Q: The target is a Mor transcription activator domain-containing protein from Hyphomicrobiales: MSDELRSAELLHLLGQADFVRLAETYGGRRLYVPASSDDTALAKDLGATAAKKLARRYSGSYIRVPLARELRARQYREAGASNGDIAGRLGITETGVDKLFRRMPDKPVKGSRDPRQTDLFSSN

The starting design is a 63-residue minibinder: QPSPNSLSEEELEALRRLDRAIENGADEALEELEREFREMARKNIYFYYFFSRLFRRWRRRRQ

Backbone model:
Amino acid sequence: MSDELRSAELLHLLGQADFVRLAETYGGRRLYVPASSDDTALAKDLGATAAKKLARRYSGSYIRVPLARELRARQYREAGASNGDIAGRLGITETGVDKLFRRMPDKPVKGSRDPRQTDLFSSN
Amino acid sequence: QPSPNSLSEEELEALRRLDRAIENGADEALEELEREFREMARKNIYFYYFFSRLFRRWRRRRQ
Repeated sequence: MSDELRSAELLHLLGQADFVRLAETYGGRRLYVPASSDDTALAKDLGATAAKKLARRYSGSYIRVPLARELRARQYREAGASNGDIAGRLGITETGVDKLFRRMPDKPVKGSRDPRQTDLFSSN
Repeated sequence: QPSPNSLSEEELEALRRLDRAIENGADEALEELEREFREMARKNIYFYYFFSRLFRRWRRRRQ
């Protein structure tokens, strides 16, 4: 199983918001997933729902948590973040942020999660 | 319609097929899978992201 497939599995399991929280908290590390989600450091860090989903899928095993810089950058940009904000959150330079977006197959639209923006130009 | 914010089970299984084909070095199958999943990649930006990264890895291995 590749690191890319692991990231896809985690995104599918958790959804975007919880996946990003996982990557922000544990990215680049191996994470032991306990069999029980109750009163764990994992539940404290990620919330009970995400911890329960991880326990159901990966209990008693280690998973390698991706840094997921590209997906995190995309989410931050869609929420309206500047290059400076994204660079700060990811621990890279603004030039590094530009390079991430250039490598993306489809560039995110800044602020695209604003409901007033969904009806005009993105349908092209 | 707005882009999905996650992957469906169908999309995840498609990525599993791609990952297995890359692991097995099945180059002809990979060319066919690229065509087969192109529409899925057009519909979901997260699928497109993983799809593109898997094919980038495949192309690097052939070099």

Where do they meet?

A: Mainly along the target's N-terminal helix, where nonpolar L5, A8 and L11 lie among E4, E9 and H12. The site extends to target S2, Q16, E70, L71, R74, P105 and D106. The binder covers it with its opening loop, helix 1 and helix 3. Every structure and outcome here is computed, and none is measured.

Q: Do the binder mutations S6N, S8V and F50L do anything to binding at all?

A: Yes, they are predicted to weaken it. In helix 3, F50 rests against target S7, A8, L11 and L71, whereas the smaller leucine meets only E4 and A8. In the loop, N6 loses serine's hydrogen bond to the target's L11 backbone, and position 8 stays peripheral. The starting design remains the current lead.

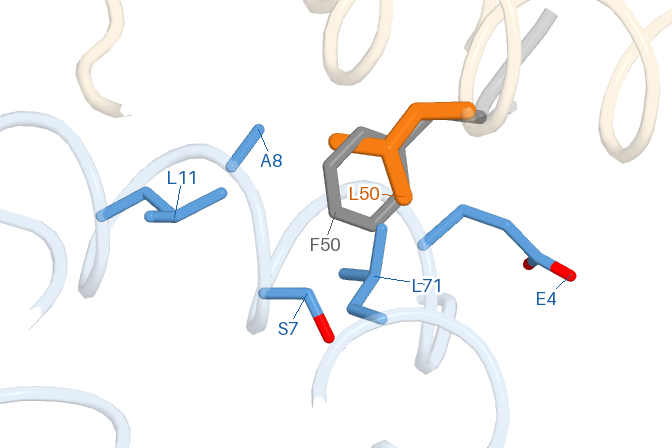
F50L beside target E4, A8, L11 and L71, with the old side chain gray, the new one orange and target residues blue. Dashes in these pictures mark polar contacts in a single prediction; only those that persist from model to model count as bonds in the text.

Q: Could L15I, Y48F, S52P and R57K cost the binder some of its grip?

A: Yes, the modelled grip loosens. I15 gains contact with target A8, and F48 and P52 both touch target P105. However, K57 loses arginine's hydrogen bond to target S2 and salt bridge to E4. A proline inside helix 3 may also strain its backbone.

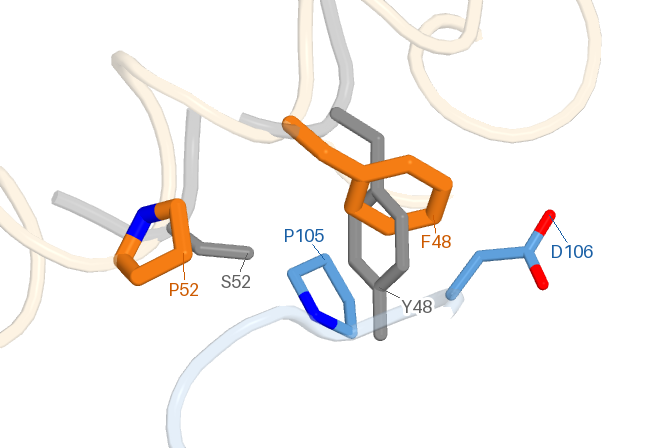
Y48F and S52P beside target P105 and D106.

Q: Would you expect N5F, S6N, F50R and R53K to help the binder engage?

A: No, they should hinder engagement. R50 and K53 pair with target E4, and F5 finds target L71, but the binder shifts. Its L7 leaves target A8 and L11, and position 6 loses its hydrogen bond. The new salt bridges may be poor compensation for uncovering that nonpolar patch.

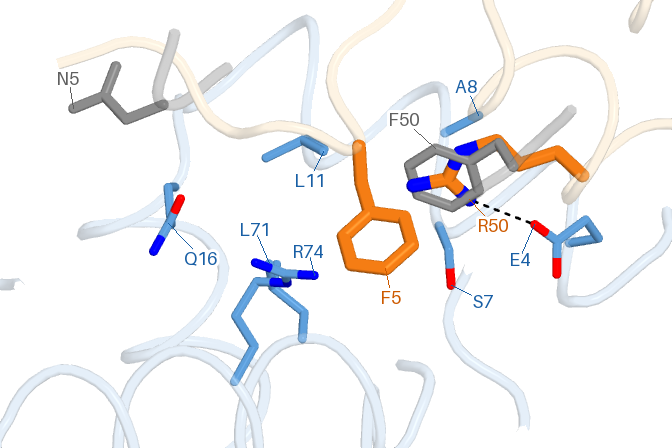
F50R and N5F beside target E4, A8, L11, Q16 and L71.

Q: Do D19A, Y46W and F50I change binding at all?

A: Not really, the prediction is neutral. The larger W46 keeps tyrosine's contacts and adds target R74. Meanwhile, A19 in helix 1 gives up hydrogen bonding to target S2, and I50 loses target L11 and L71. Gains and losses may cancel.

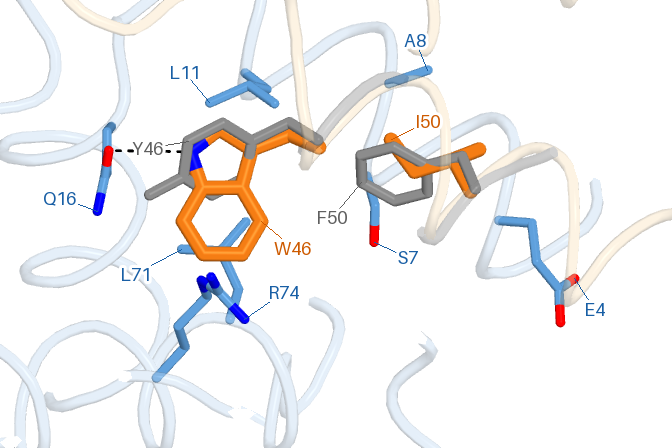
Y46W and F50I beside target A8, L11, Q16, L71 and R74.

Q: Could L7Y, E9A and Y48V loosen the grip?

A: Yes, a looser grip is predicted. Y7 adds a hydrogen bond to the target's A8 backbone, but A9 loses the one to target H12, and V48 falls short of target P105. Binder S6 also loses its bond to target L11, so there are several possible causes.

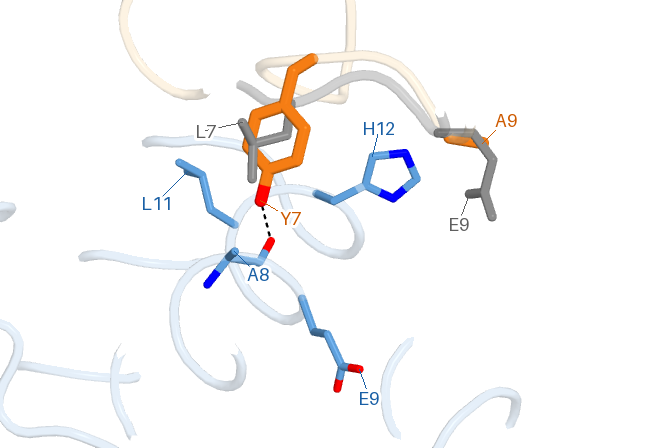
L7Y and E9A beside target A8, L11 and H12.

Q: Should Y48A, R53K and L54M help engagement?

A: Yes, they should help, and this mutant becomes the current lead. All three sit in helix 3. The longer, flexible M54 reaches target L5 as well as E4, and A48 still touches target P105. K53 gives up the salt bridge to target E70 and lies against E4. Extra nonpolar contact may explain the gain, though no mutation is isolated.

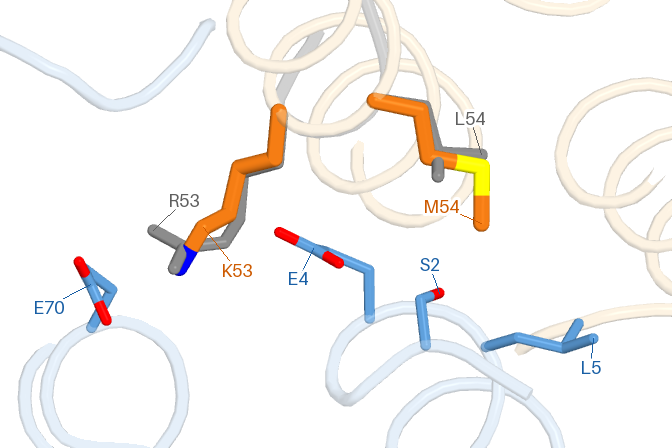
L54M and R53K beside target E4, L5 and E70.

Q: Does R57T do anything to the new lead's binding?

A: Not really, it is computed to be neutral and is not kept. The short threonine loses the hydrogen bond to target S2 and the salt bridge to E4, suggesting that these links contribute little.

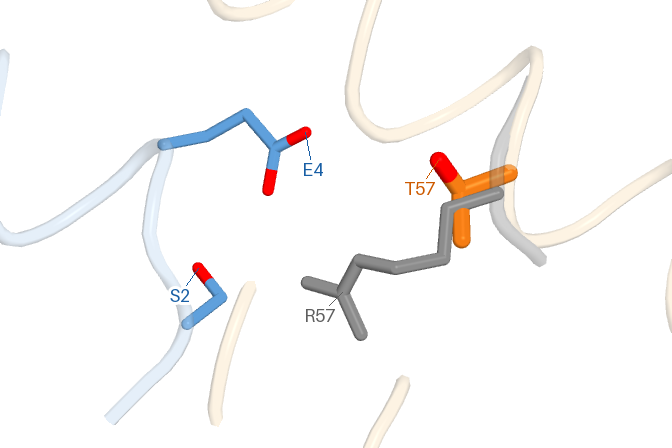
R57T beside target S2 and E4.

Q: Could F50L alone cost some grip?

A: No, the predicted grip stays as before, and the lead keeps F50. Leucine again loses target S7, L11 and L71, but the binder shifts and its K53 pairs with target E4, perhaps compensating. That casts suspicion on the first mutant's loop changes, although the background differs.

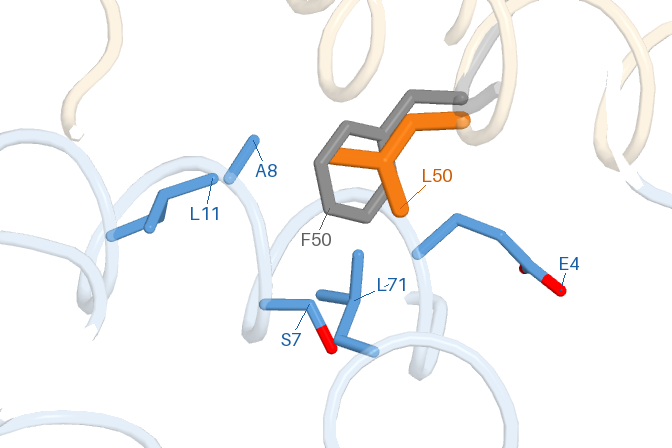
F50L beside target E4, S7, A8, L11 and L71.

Q: Would you expect S8H, L12F, Y49W and R57S to help?

A: No, they should hinder engagement. In helix 1, the bulkier F12 adds target L5, while neighbouring binder R16 loses its salt bridge to target E9. W49 lacks tyrosine's hydrogen bond to target E70, S57 loses contact, and H8 only grazes target H12. Together, the polar losses may outweigh the added surface.

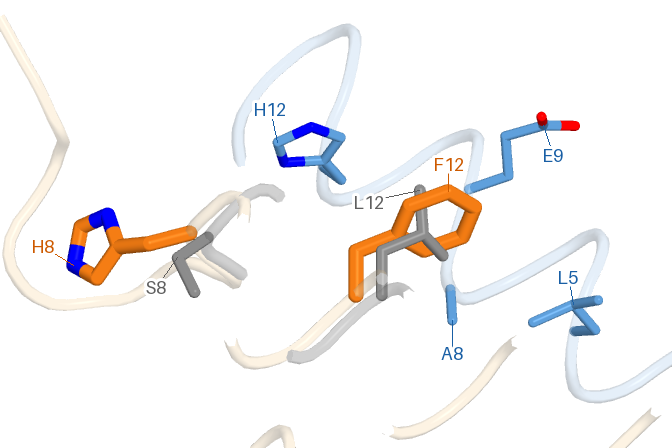
L12F and S8H beside target L5, A8, E9 and H12.

Q: Does P4L affect binding at all?

A: Not really, the prediction is neutral, so proline stays. Neither side chain makes lasting contact with the target from this loop position.

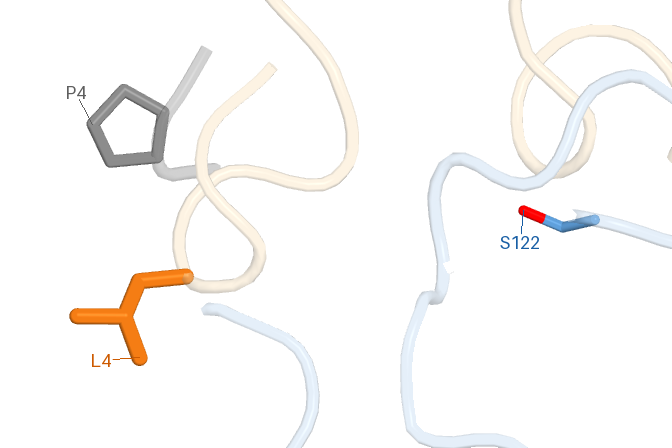
P4L with target S122.

Q: Could S3P, R42K, I45P and F55M cost the binder some grip?

A: No, the modelled grip tightens, making this the current lead. Only P45 touches the target, adding D106 to the R74 contact, while binder Y46 gains a hydrogen bond to target E78. Proline often suits the start of a helix and can stiffen a loop, so P45 and P3 may steady the binder, but the credit cannot be divided.

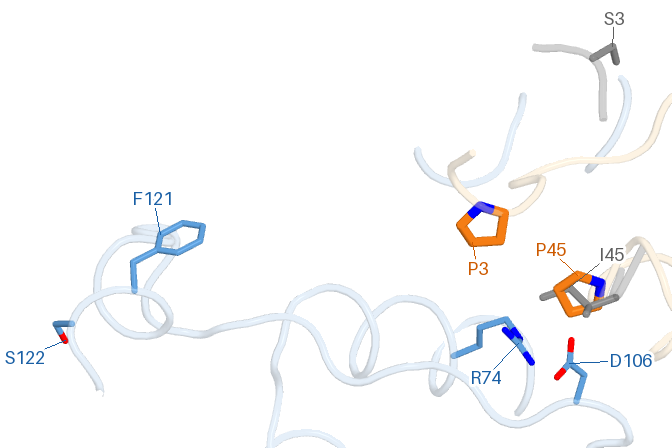
I45P and S3P with target R74, D106, F121 and S122.

Q: Would N5D, D19N and F50D help this lead engage?

A: No, they should hinder it severely. D50 gives up the ring's contacts with target S7, A8, L11 and L71. It also puts a negative charge beside a nonpolar patch and acidic target E4, plausibly the main cost. N19 loses hydrogen bonding to target S2, while D5 bonds to target Q16 through the backbone.

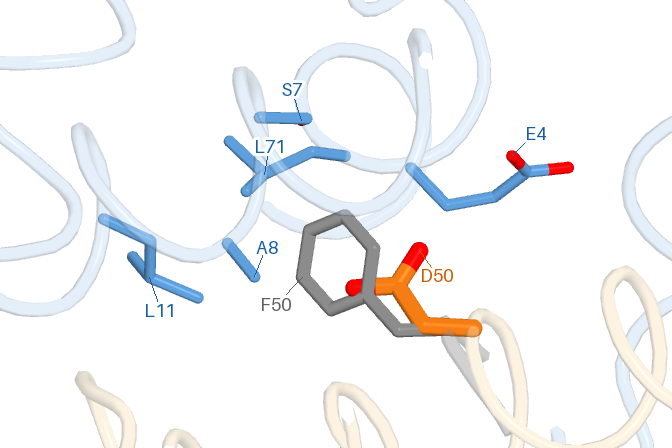
F50D beside target E4, S7, A8, L11 and L71.

Q: Does E9D do anything to binding?

A: Not really, it is predicted to be neutral. The shorter acid still hydrogen bonds to target H12, although the binder's L7 backbone no longer does. The lead keeps glutamate.

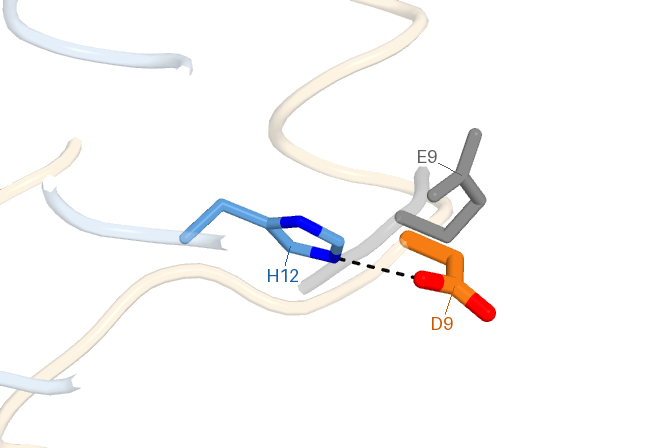
E9D beside target H12.

Q: Could Y49N loosen the grip?

A: No, the computed grip is about the same, and the mutation is left out. Asparagine loses the hydrogen bond to target E70 and the ring's contact with L71. Binder K53 settles against target E4 and E70, which may offset the loss.

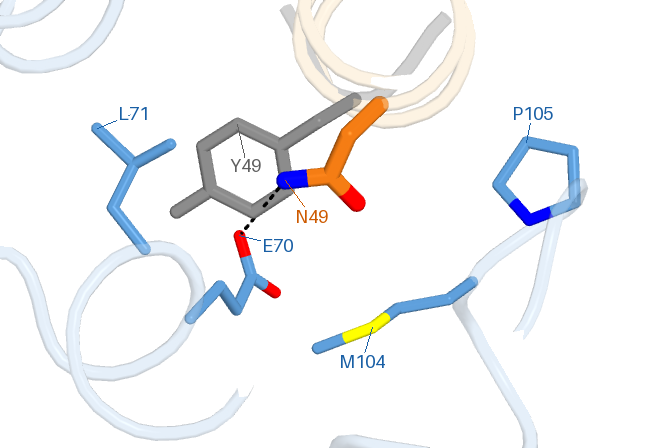
Y49N beside target E70, L71, M104 and P105.

Q: Would you expect E9S, L12H and Y49M to help?

A: No, predicted engagement seems unaffected, so the lead stands. S9 loses the bond to target H12, the new histidine leaves target A8, and M49 touches target E70 and L71 without a hydrogen bond. Binder R16 loses its salt bridge too. New contacts from S52 and R56 to target P105 and R103 may compensate.

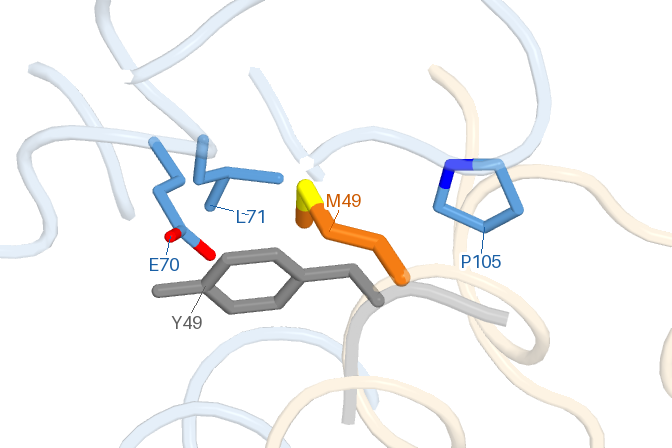
Y49M beside target E70, L71 and P105.

Q: Do S6L, S8T, E9Y and R57N change binding?

A: Yes, they are predicted to weaken it. L6 trades the hydrogen bond to the target's L11 backbone for contact with G15. T8 and Y9 only brush target H12, and N57 loses the salt bridge to target E4. Since positions 9 and 57 tolerate other changes, losing S6 is a reasonable suspect.

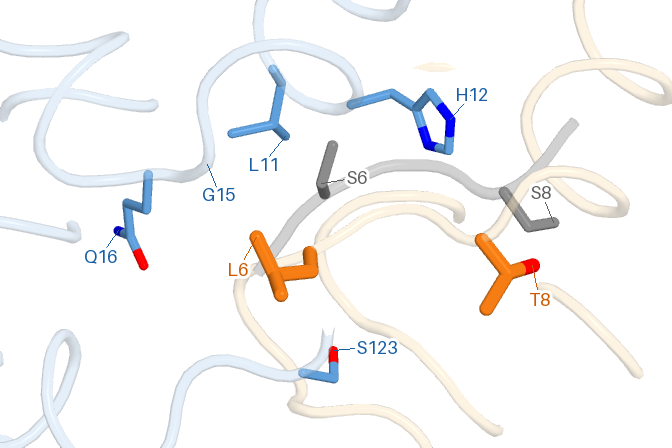
S6L and S8T beside target L11, H12, G15 and Q16.

Q: Could S6G, F37L and Y46F cost some grip?

A: Yes, the modelled grip loosens. Glycine has no hydroxyl to offer the target's L11 backbone and may make the loop floppier. F46 loses hydrogen bonds to target Q16 and E78, along with contact to R74. L37, in helix 2, lies off the interface but could affect the fold.

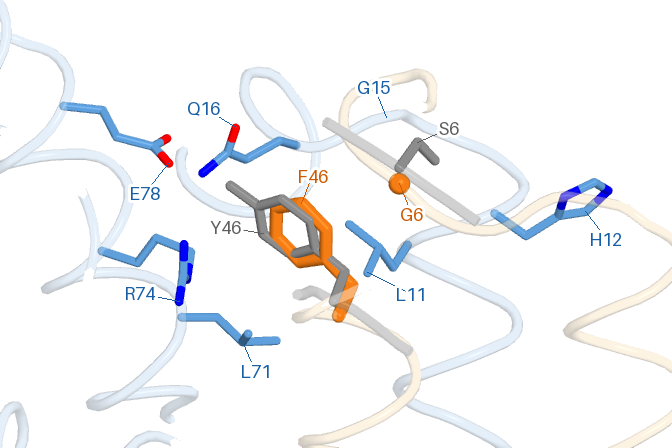
Y46F and S6G beside target L11, Q16, L71, R74 and E78.

Q: Would you expect Y46F alone to help?

A: Yes, it should help, and it joins the current lead. The ring nestles against target L11, Q16, L71 and R74, apparently with no need for the hydroxyl's bonds. Binder F50 and K53 gain contact with target E4, and S52 with target P105. This points to S6G or F37L as the previous mutant's problem.

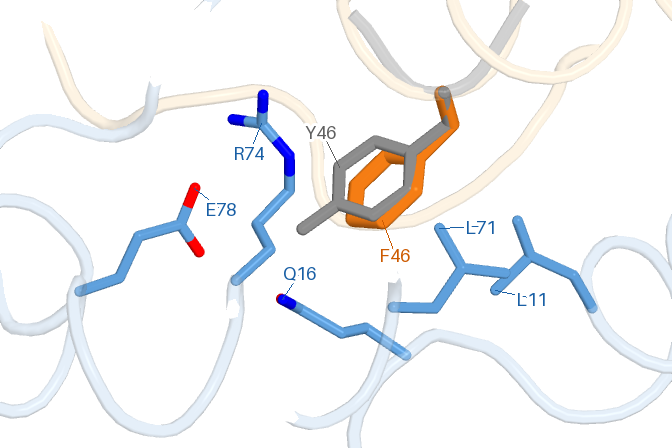
Y46F beside target L11, Q16, L71, R74 and E78.

Q: Does N5E do anything to binding?

A: Not really, the prediction is neutral, so N5 stays. Glutamate keeps the backbone hydrogen bond with target Q16 and adds a salt bridge to R113. The contacts do not explain why this brings no gain.

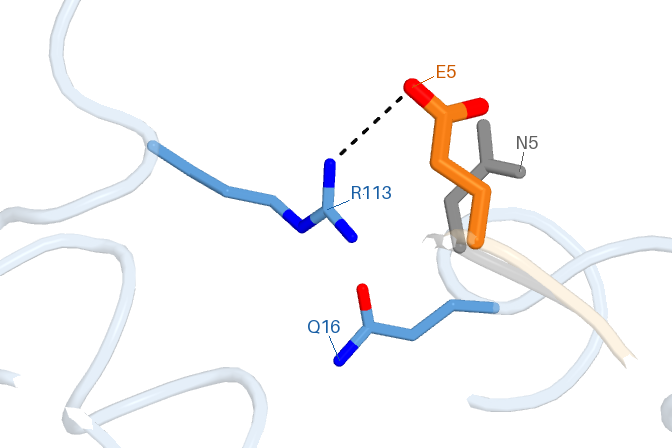
N5E beside target Q16 and R113.

Q: Which design comes out best overall?

A: The one carrying S3P, R42K, I45P, Y46F, Y48A, R53K, L54M and F55M. It is predicted to be far better than the start, with a confidently modelled interface: QPPPNSLSEEELEALRRLDRAIENGADEALEELEREFREMAKKNPFFAYFFSKMMRRWRRRRQ

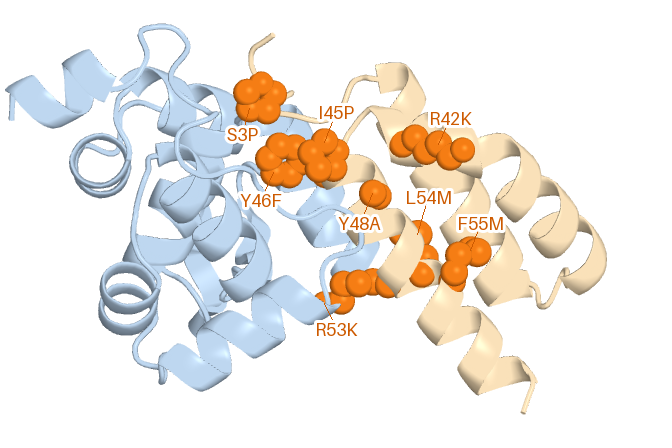
The final complex, with the target pale blue, the binder pale orange and side chains that differ from the start as orange spheres.

Q: What does this target want from a binder?

A: The predictions favor a nonpolar centre, with binder L7, L12, F46 and F50 covering the patch formed by target A8, L11 and L71. Phenylalanine beats tyrosine at 46, the only gain traced to a single mutation. Position 50 can accept leucine, but mutants with a charge there fare worse, especially the one with aspartate.

In the loop, they favor keeping S6 bonded to the target's L11 backbone. Every mutant replacing it does worse, though always alongside other changes. In helix 3, P45, a small A48, K53 and a flexible M54 belong to favorable combinations, while a mid-helix proline at 52 is probably best avoided.

Around the edge, binder E9, R16, D19, Y49 and R57 make polar links to target H12, E9, S2, E70 and E4, respectively. Each link can disappear without a clear predicted penalty, so the rim looks more forgiving than the centre.